# Designing a nanobody against UPF0291 protein BN818_00916

The target was UPF0291 protein BN818_00916 from Bacillota: MEKEKINRINELAKKKKSQGLTEAEQAEQNRLRQEYISEFKASLTGQLDNMVIEKPDGTKINVKNLKKKNN

The starting nanobody, numbered sequentially along its chain, was: QVQLQESGGGLVAAGGSLRLSCAASGNTSSIGNMGWYRQAPGKERELVASITIGGTKLYADSVKGRFTISRDNAKNTVYLAMASLKPEDTAVYYCAAGYKVALDDDLPVFPHAHYWGQGTQVTVSS

Folding the sequences together gives this model.
Amino acid sequence: MEKEKINRINELAKKKKSQGLTEAEQAEQNRLRQEYISEFKASLTGQLDNMVIEKPDGTKINVKNLKKKNN
Amino acid sequence: QVQLQESGGGLVAAGGSLRLSCAASGNTSSIGNMGWYRQAPGKERELVASITIGGTKLYADSVKGRFTISRDNAKNTVYLAMASLKPEDTAVYYCAAGYKVALDDDLPVFPHAHYWGQGTQVTVSS
Repeated sequence: MEKEKINRINELAKKKKSQGLTEAEQAEQNRLRQEYISEFKASLTGQLDNMVIEKPDGTKINVKNLKKKNN
Repeated sequence: QVQLQESGGGLVAAGGSLRLSCAASGNTSSIGNMGWYRQAPGKERELVASITIGGTKLYADSVKGRFTISRDNAKNTVYLAMASLKPEDTAVYYCAAGYKVALDDDLPVFPHAHYWGQGTQVTVSS
């Protein structure tokens, strides 16, 4: 994902905390975040099925189960 | 501009241990997730482990239980503790980092590493 799109994701997150987002801005943020996660999954080639995320509290999430968030 | 510098590679007998370090310098405030990749001769580069600023971790299945990733955010340094090393762990290990990205959850993902170290050789003799 291009640096411009990453900057836009972060800009919208900052605006959301300070002012809130319009409906269009929220849809844009959701789309860009889903694009980022999809690009990451695509980059893993044959590793995806076996990779597990480990949170500091001990919670485990399989990477193949990462899902896009719908409004 | 960010520079990543790896250290700690070398030659070790099978069953042995090594600890890799990677220090970031420059505009380190832009760094989000950090991680380690490796590339063995004749193989594609593969993700070994990654970690968020918040400490959420991701491991490749081939190293789970043997390798531990950690980071010191104050020093902008990521570590890879490697134990129970096998000859198949022989590779060049690369430190990698991505830009900060505000996602809904604390995910240790970066589809493209934006910064790379020069690599450090790890050789495990049988």

All structures and effects on binding were computational predictions, and none was measured.

## CDR3 and its neighbors on the target

The first variant changed binder alanine 102 to serine and leucine 107 to alanine, and was predicted to weaken the interface. In the starting design, Ala102 made backbone hydrogen bonds to target Asn10 and Arg33, while Leu107 lay against target Ile37 and Leu66. The variant could not be placed reliably on the target, so its contacts offered no explanation. The starting design remained the reference, the best design so far and the base for new mutations.

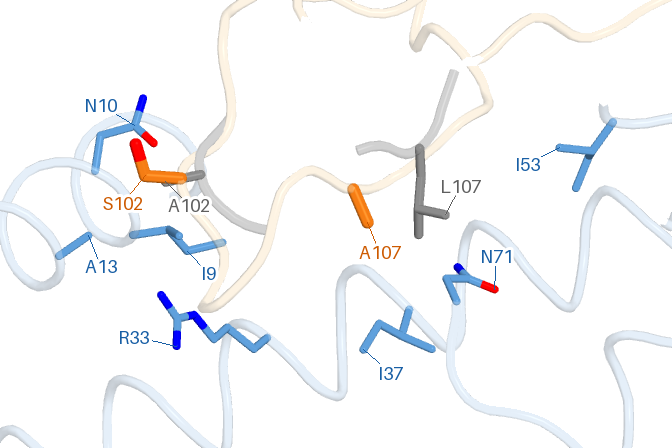
Alanine 102 to serine and leucine 107 to alanine, with old side chains gray, new ones orange and target residues, including Asn10, Arg33 and Ile37, blue. These views use one predicted model apiece and draw its polar contacts as dashes; a bond that most other predictions lack is treated as absent in the text.

Changing proline 108 to threonine and histidine 112 to leucine strengthened predicted binding. His112 had only grazed the target, whereas Leu112 settled against target Tyr36, Glu39 and Phe40, a largely aromatic patch that plausibly suited a nonpolar side chain. Thr108 gave up the proline's packing on target Ile53, but binder Tyr59 and Asp61 gained backbone hydrogen bonds with target Val52 and Asn50. Neither mutation was tested alone, and both entered the reference.

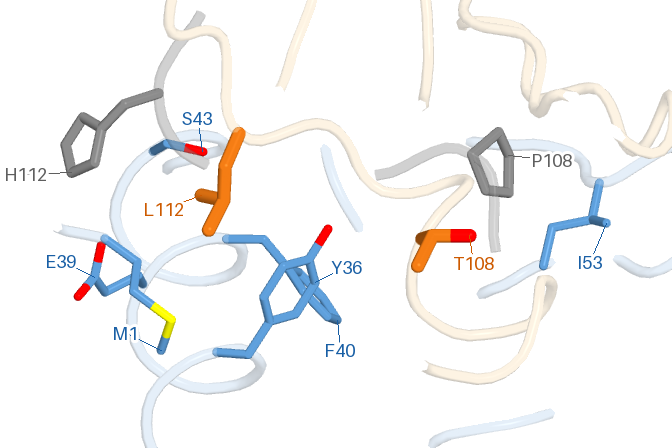
Histidine 112 to leucine and proline 108 to threonine, with target Tyr36, Glu39, Phe40 and Ile53.

Aspartate 106 to tyrosine was computed to raise affinity and was carried forward. The aspartate had brushed target Lys55, and the tyrosine made similarly faint contact with target Ile53, while binder Phe110 lost a backbone hydrogen bond to target Tyr36. These contacts did not explain the gain, although an uncharged residue may have been easier to accommodate near an isoleucine.

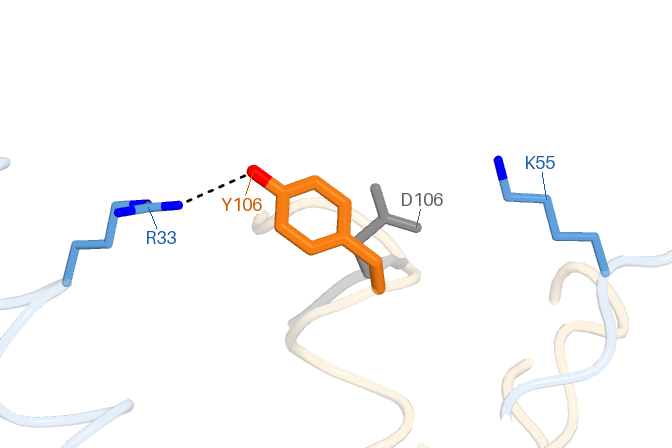
Aspartate 106 to tyrosine, with target Arg33 and Lys55.

## The CDR2 strand and the CDR3 loop

A variant combining glycine 55 to tryptophan, tyrosine 59 to lysine and aspartate 105 to glutamate was expected to bind more readily than the reference, and replaced it. Position 55 still only skimmed target Glu54 and Pro56, Lys59 kept the backbone pairing with target Val52, and position 105 still had no stable partner. Elsewhere, binder Leu103 gained packing on target Arg33 and binder Lys64 lost it on target Val52. The benefit could not be traced to any one mutation.

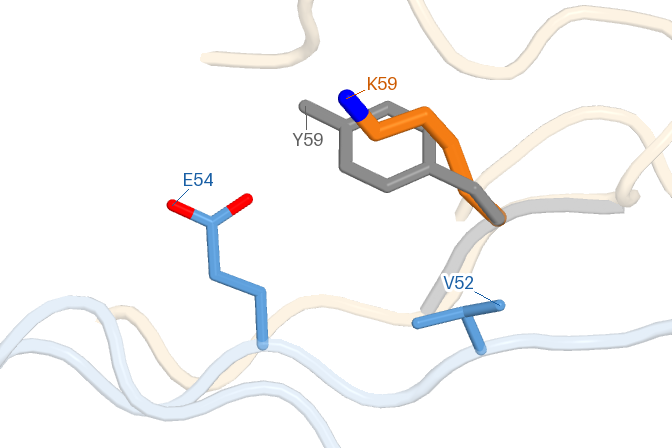
Tyrosine 59 to lysine, with target Val52 and Glu54.

When threonine 56 to tryptophan and valine 101 to proline were set against the reference, predicted binding heavily favored the reference. Trp56 spread over target Ile53, Lys55 and Pro56. However, Val101 had rested on target Ile6, Ile9 and Tyr36, and proline kept only Tyr36. Binder Ala102 and Leu103 also lost packing, which suggested that the rigid proline had unsettled this stretch of CDR3.

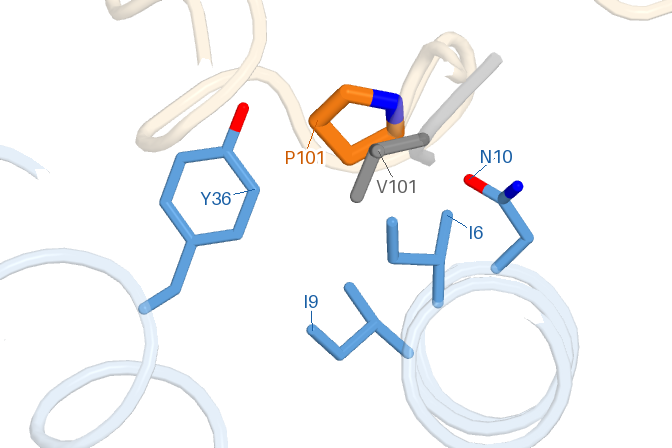
Valine 101 to proline, with target Ile6, Ile9, Asn10 and Tyr36.

## Around target Lys3, Ile6 and Tyr36

Tyrosine 99 to aspartate was evaluated with threonine 108 to isoleucine. This binder was predicted to bind far more weakly than the reference. Tyr99 had lain against target Lys3 and Ile6, which the short aspartate hardly reached, while position 108 remained at the fringe of target Tyr36. Loss of the aromatic surface seemed the likelier cause, and a negative charge near the lysine apparently did not compensate.

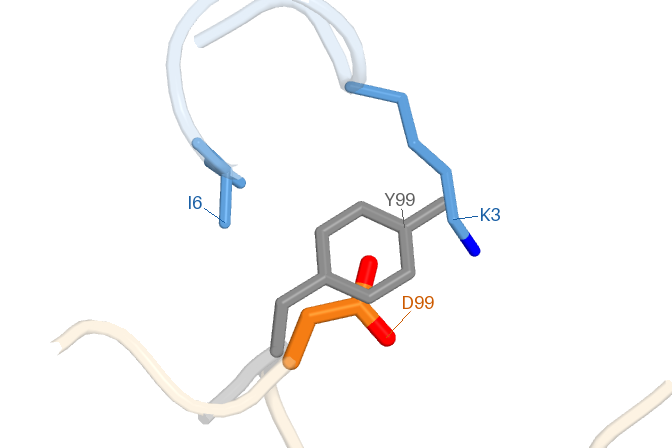
Tyrosine 99 to aspartate, with target Lys3 and Ile6.

Modelling indicated that tyrosine 99 to threonine with leucine 103 to methionine greatly weakened the interface. Thr99 held on to target Ile6 but no longer packed against Lys3. Met103 kept target Arg33 and Tyr36 while exchanging Ile9 for Ile37. Each mutation thus gave up contact near the target's N terminus, and either could have contributed to the loss.

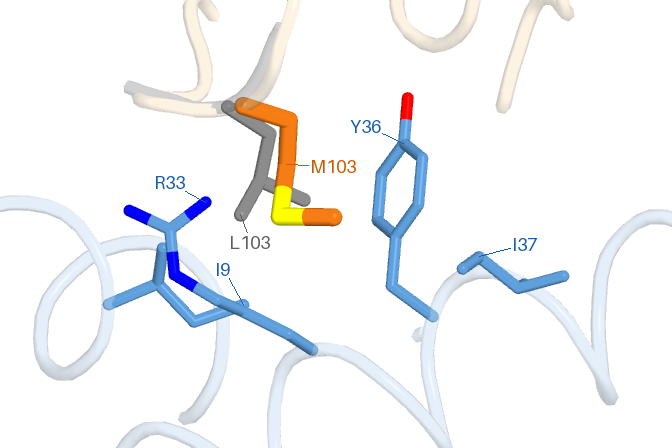
Leucine 103 to methionine, with target Ile9, Arg33, Tyr36 and Ile37.

The joint effect of threonine 56 to asparagine, valine 101 to isoleucine and leucine 103 to phenylalanine was a large drop in predicted binding. Asn56 leaned on target Pro56, and Phe103 retained the leucine's partners, but Ile101 lost target Ile6. Larger side chains may have fitted poorly against the helices, though the modest contact changes did not account for so great a decline.

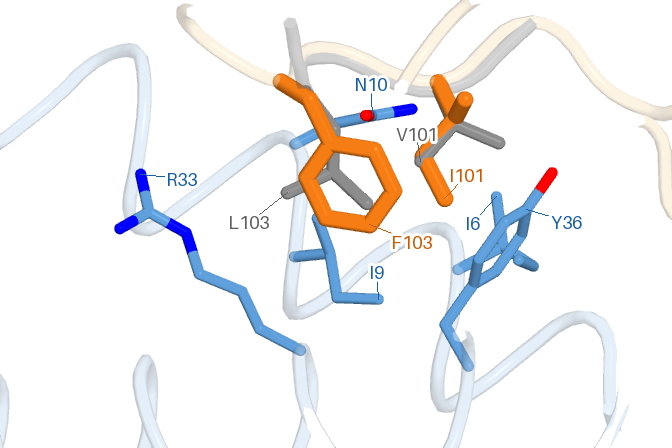
Valine 101 to isoleucine and leucine 103 to phenylalanine, with target Ile6, Ile9, Arg33 and Tyr36.

Combining threonine 56 to serine, tyrosine 99 to serine and leucine 112 to phenylalanine sharply reduced computed affinity. Ser56 stayed peripheral, and Phe112 added target Met1 to the patch that leucine had covered. Ser99, however, scarcely reached target Lys3 and Ile6. As with aspartate and threonine, a smaller residue at 99 had surrendered packing, making that position a plausible source of the loss.

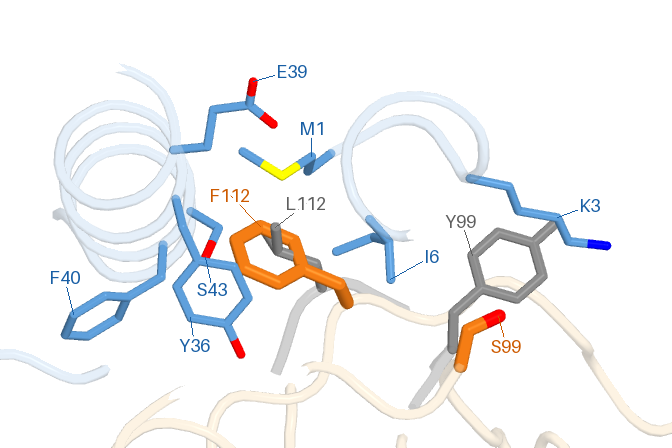
Leucine 112 to phenylalanine and tyrosine 99 to serine, with target Met1, Lys3, Ile6, Tyr36, Glu39 and Phe40.

## Around target Met51 and Ile53

For leucine 58 to tyrosine with threonine 108 to glutamate, the predicted advantage lay with the reference by a wide margin. Tyr58 kept target Met51 and extended to Ile53, while binder Phe110 lost target Leu48 and Ile53 and picked up Leu66. The tyrosine may have competed with Phe110 for space. Glu108 lost the threonine's faint contact with target Tyr36, and its charge could also have been a burden.

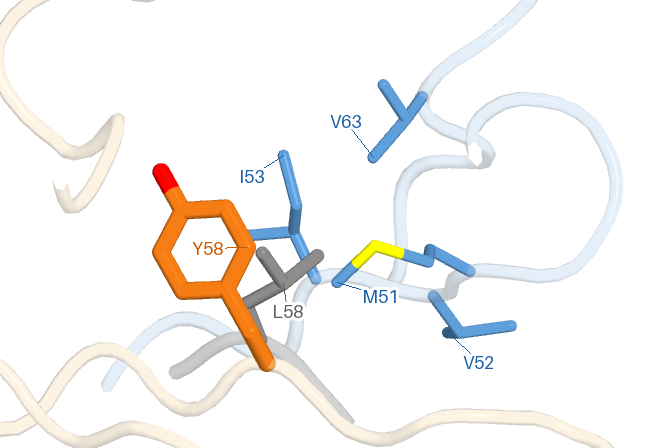
Leucine 58 to tyrosine, with target Met51, Val52, Ile53 and Val63.

Tyrosine 106 to isoleucine was evaluated with alanine 113 to proline. The variant was predicted to bind more strongly and became the reference. Ile106 packed against target Ile53, which the tyrosine had only grazed, bringing aliphatic side chains together. Position 113 made no lasting target contact before or after, but proline may have helped by stiffening the loop, so the credit could not be divided.

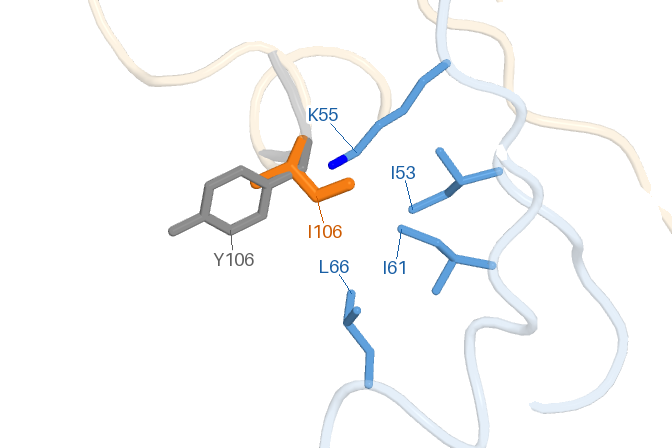
Tyrosine 106 to isoleucine, with target Ile53, Lys55, Ile61 and Leu66.

Phenylalanine 110 to glutamate was modelled as severely weakening the interface. The ring had sat among target Phe40, Leu48, Ile53 and Val63. Glutamate kept only Phe40 from that group and added a hydrogen bond to target Ser43, while binder Ile106, Leu107 and Leu112 each lost some packing. Here a single mutation was responsible, probably because it put a charge into a hydrophobic cluster and removed a ring that supported the surrounding loop.

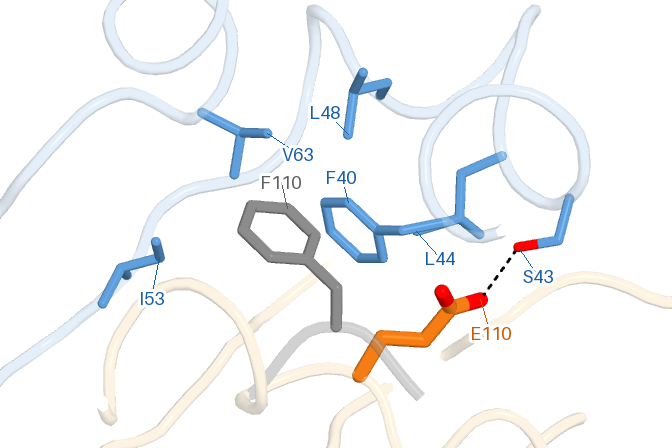
Phenylalanine 110 to glutamate, with target Phe40, Ser43, Leu48, Ile53 and Val63.

## The helical face and the strand edge

The variant carrying lysine 59 to tyrosine, leucine 103 to phenylalanine and leucine 107 to alanine was expected to bind far less readily than the reference. Tyr59 preserved the pairing with target Val52, and Phe103 added target Leu32. Leu107 had covered target Arg33, Ile37 and Phe40, but alanine reached only Arg33. That lost hydrophobic contact was a likely cost, as was the loss of binder Asp61's backbone bond with target Asn50.

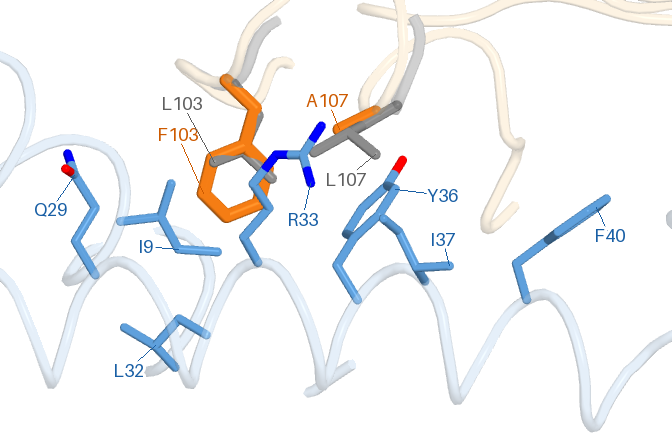
Leucine 103 to phenylalanine and leucine 107 to alanine, with target Ile9, Leu32, Arg33, Tyr36, Ile37 and Phe40.

Glycine 54 to aspartate with valine 101 to threonine fell behind the reference in predicted binding. Position 54 still only brushed target Pro56, and Thr101 retained target Ile6, Ile9 and Tyr36, so lost contacts were not the explanation. Threonine resembles valine in shape but replaces a methyl with a hydroxyl, which may have been costly in this nonpolar site. An effect of Asp54 could not be excluded.

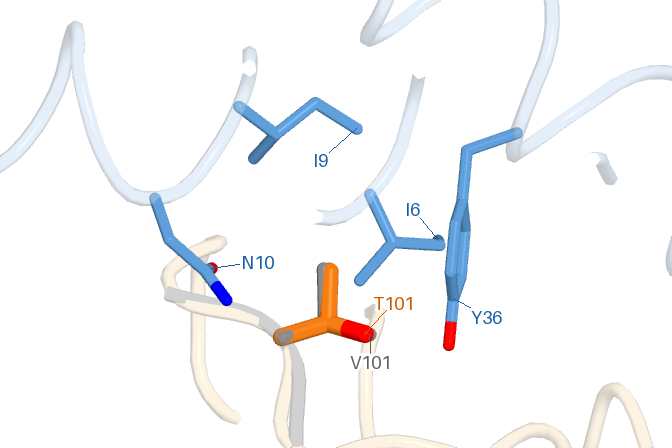
Valine 101 to threonine, with target Ile6, Ile9, Asn10 and Tyr36.

Leucine 58 to isoleucine was evaluated with lysine 59 to glycine. Computed binding was much weaker than for the reference. Ile58 kept target Met51 and added Ile53, and Gly59 still paired with target Val52, leaving no obvious cause in the contacts. Glycine's flexibility might have destabilized the binder strand, or isoleucine's different branching might have fitted less well.

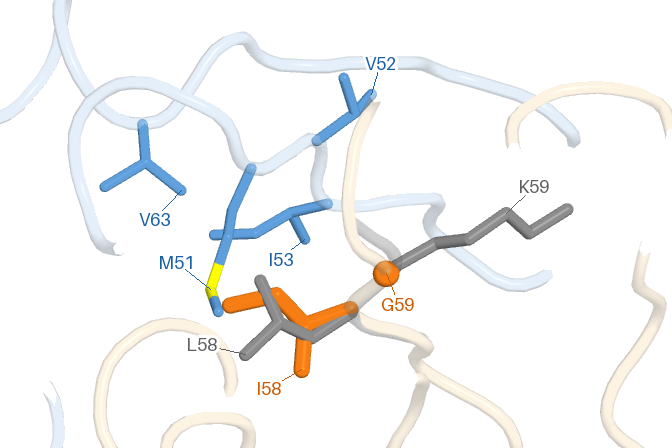
Leucine 58 to isoleucine and lysine 59 to glycine, with target Met51, Val52, Ile53 and Val63.

The prediction for glycine 54 to methionine with tyrosine 99 to glutamate was a weaker interface. Met54 remained at the edge of target Pro56. Glu99 kept its packing on target Lys3 and formed a salt bridge with it, but lost target Ile6. An ion pair seemed an incomplete substitute for a ring that covered both residues, in keeping with the other replacements of Tyr99.

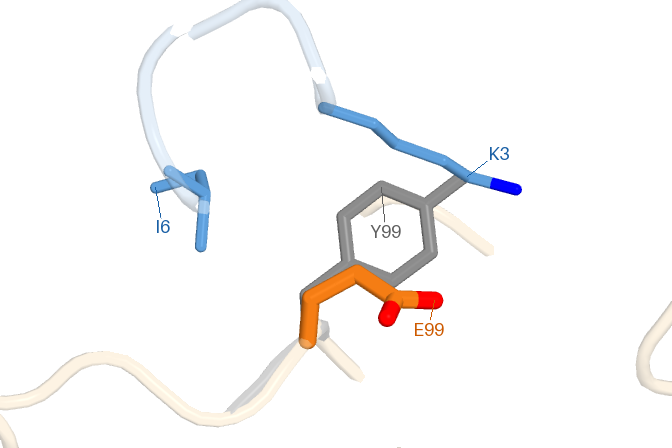
Tyrosine 99 to glutamate, with target Lys3 and Ile6.

Changing lysine 59 to arginine and leucine 107 to proline greatly weakened modelled binding. Arg59 maintained the backbone bond to target Val52 and added packing there. Pro107 lost the leucine's hold on target Arg33, Ile37 and Phe40, and merely skimmed Tyr36 and Phe40. Together with the alanine variants, this suggested that position 107 needed leucine's nonpolar reach.

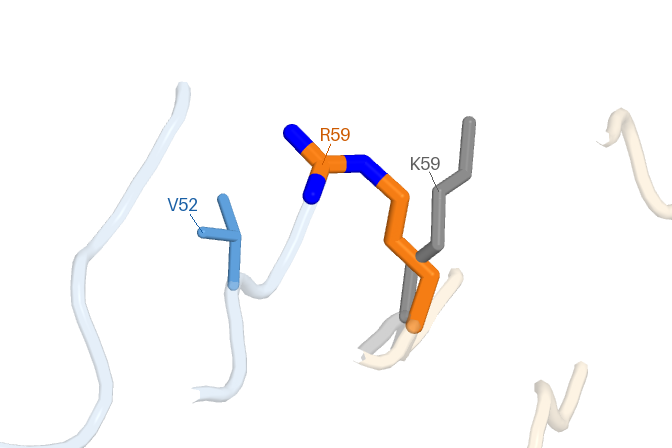
Lysine 59 to arginine, with target Val52.

Tryptophan 55 to methionine was roughly neutral for predicted affinity, and the reference was retained. Both side chains made only glancing contact with target Glu54 and Pro56, and the tryptophan also brushed target Lys55. The indole ring therefore appeared to offer little over methionine at this rim position.

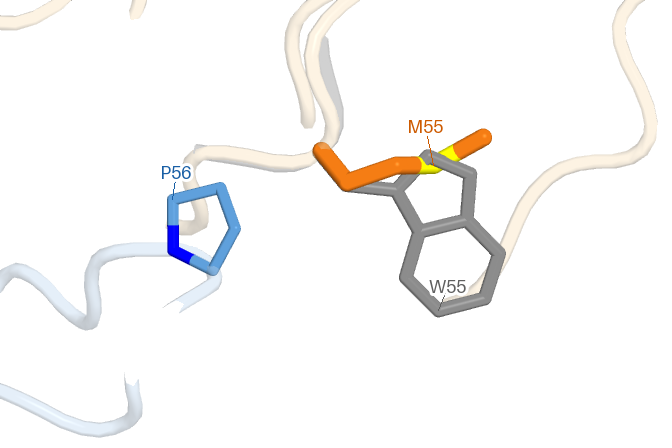
Tryptophan 55 to methionine, with target Pro56.

## The interface as a whole

The best design carried glycine 55 to tryptophan, tyrosine 59 to lysine, aspartate 105 to glutamate, aspartate 106 to isoleucine, proline 108 to threonine, histidine 112 to leucine and alanine 113 to proline. Its interface was modelled with confidence, and its predicted binding was far better than that of the starting nanobody.

Its sequence was: QVQLQESGGGLVAAGGSLRLSCAASGNTSSIGNMGWYRQAPGKERELVASITIGWTKLKADSVKGRFTISRDNAKNTVYLAMASLKPEDTAVYYCAAGYKVALDEILTVFPLPHYWGQGTQVTVSS

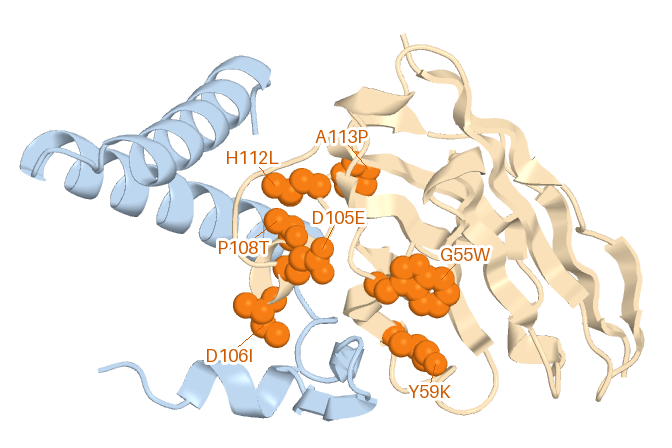
The final complex, with the target pale blue, the binder pale orange and side chains that differ from the start as orange spheres.

The predictions favored a CDR3 that laid well-fitted hydrophobic side chains across the target's helices and strands. Aromatic Tyr99 covered target Lys3 and Ile6, compact Val101 met target Ile6, Ile9 and Tyr36, and leucines at 103, 107 and 112 lined the target helix from Arg33 to Phe40. Ile106 rested on target Ile53, and Phe110 filled the cluster of target Phe40, Leu48, Ile53 and Val63. Single mutations supported the phenylalanine at 110 and the removal of aspartate at 106, while the other CDR3 preferences were inferred from combined changes.

Beside CDR3, the favored design paired the backbone of binder residues 57, 59 and 61 with target Glu54, Val52 and Asn50, and placed binder Leu47 and Leu58 on target Met51. Position 55 accepted either tryptophan or methionine.

The predictions disfavored variants with a charge at 110, small or acidic residues at 99, a polar, larger or proline residue at 101, methionine or phenylalanine at 103, alanine or proline at 107, or replacements of Thr56 or Leu58. Added salt bridges, including the recurring one from binder Asp104 to target Arg33, did not rescue any variant. Above all, the predictions favored preserving close nonpolar packing and the paired backbone.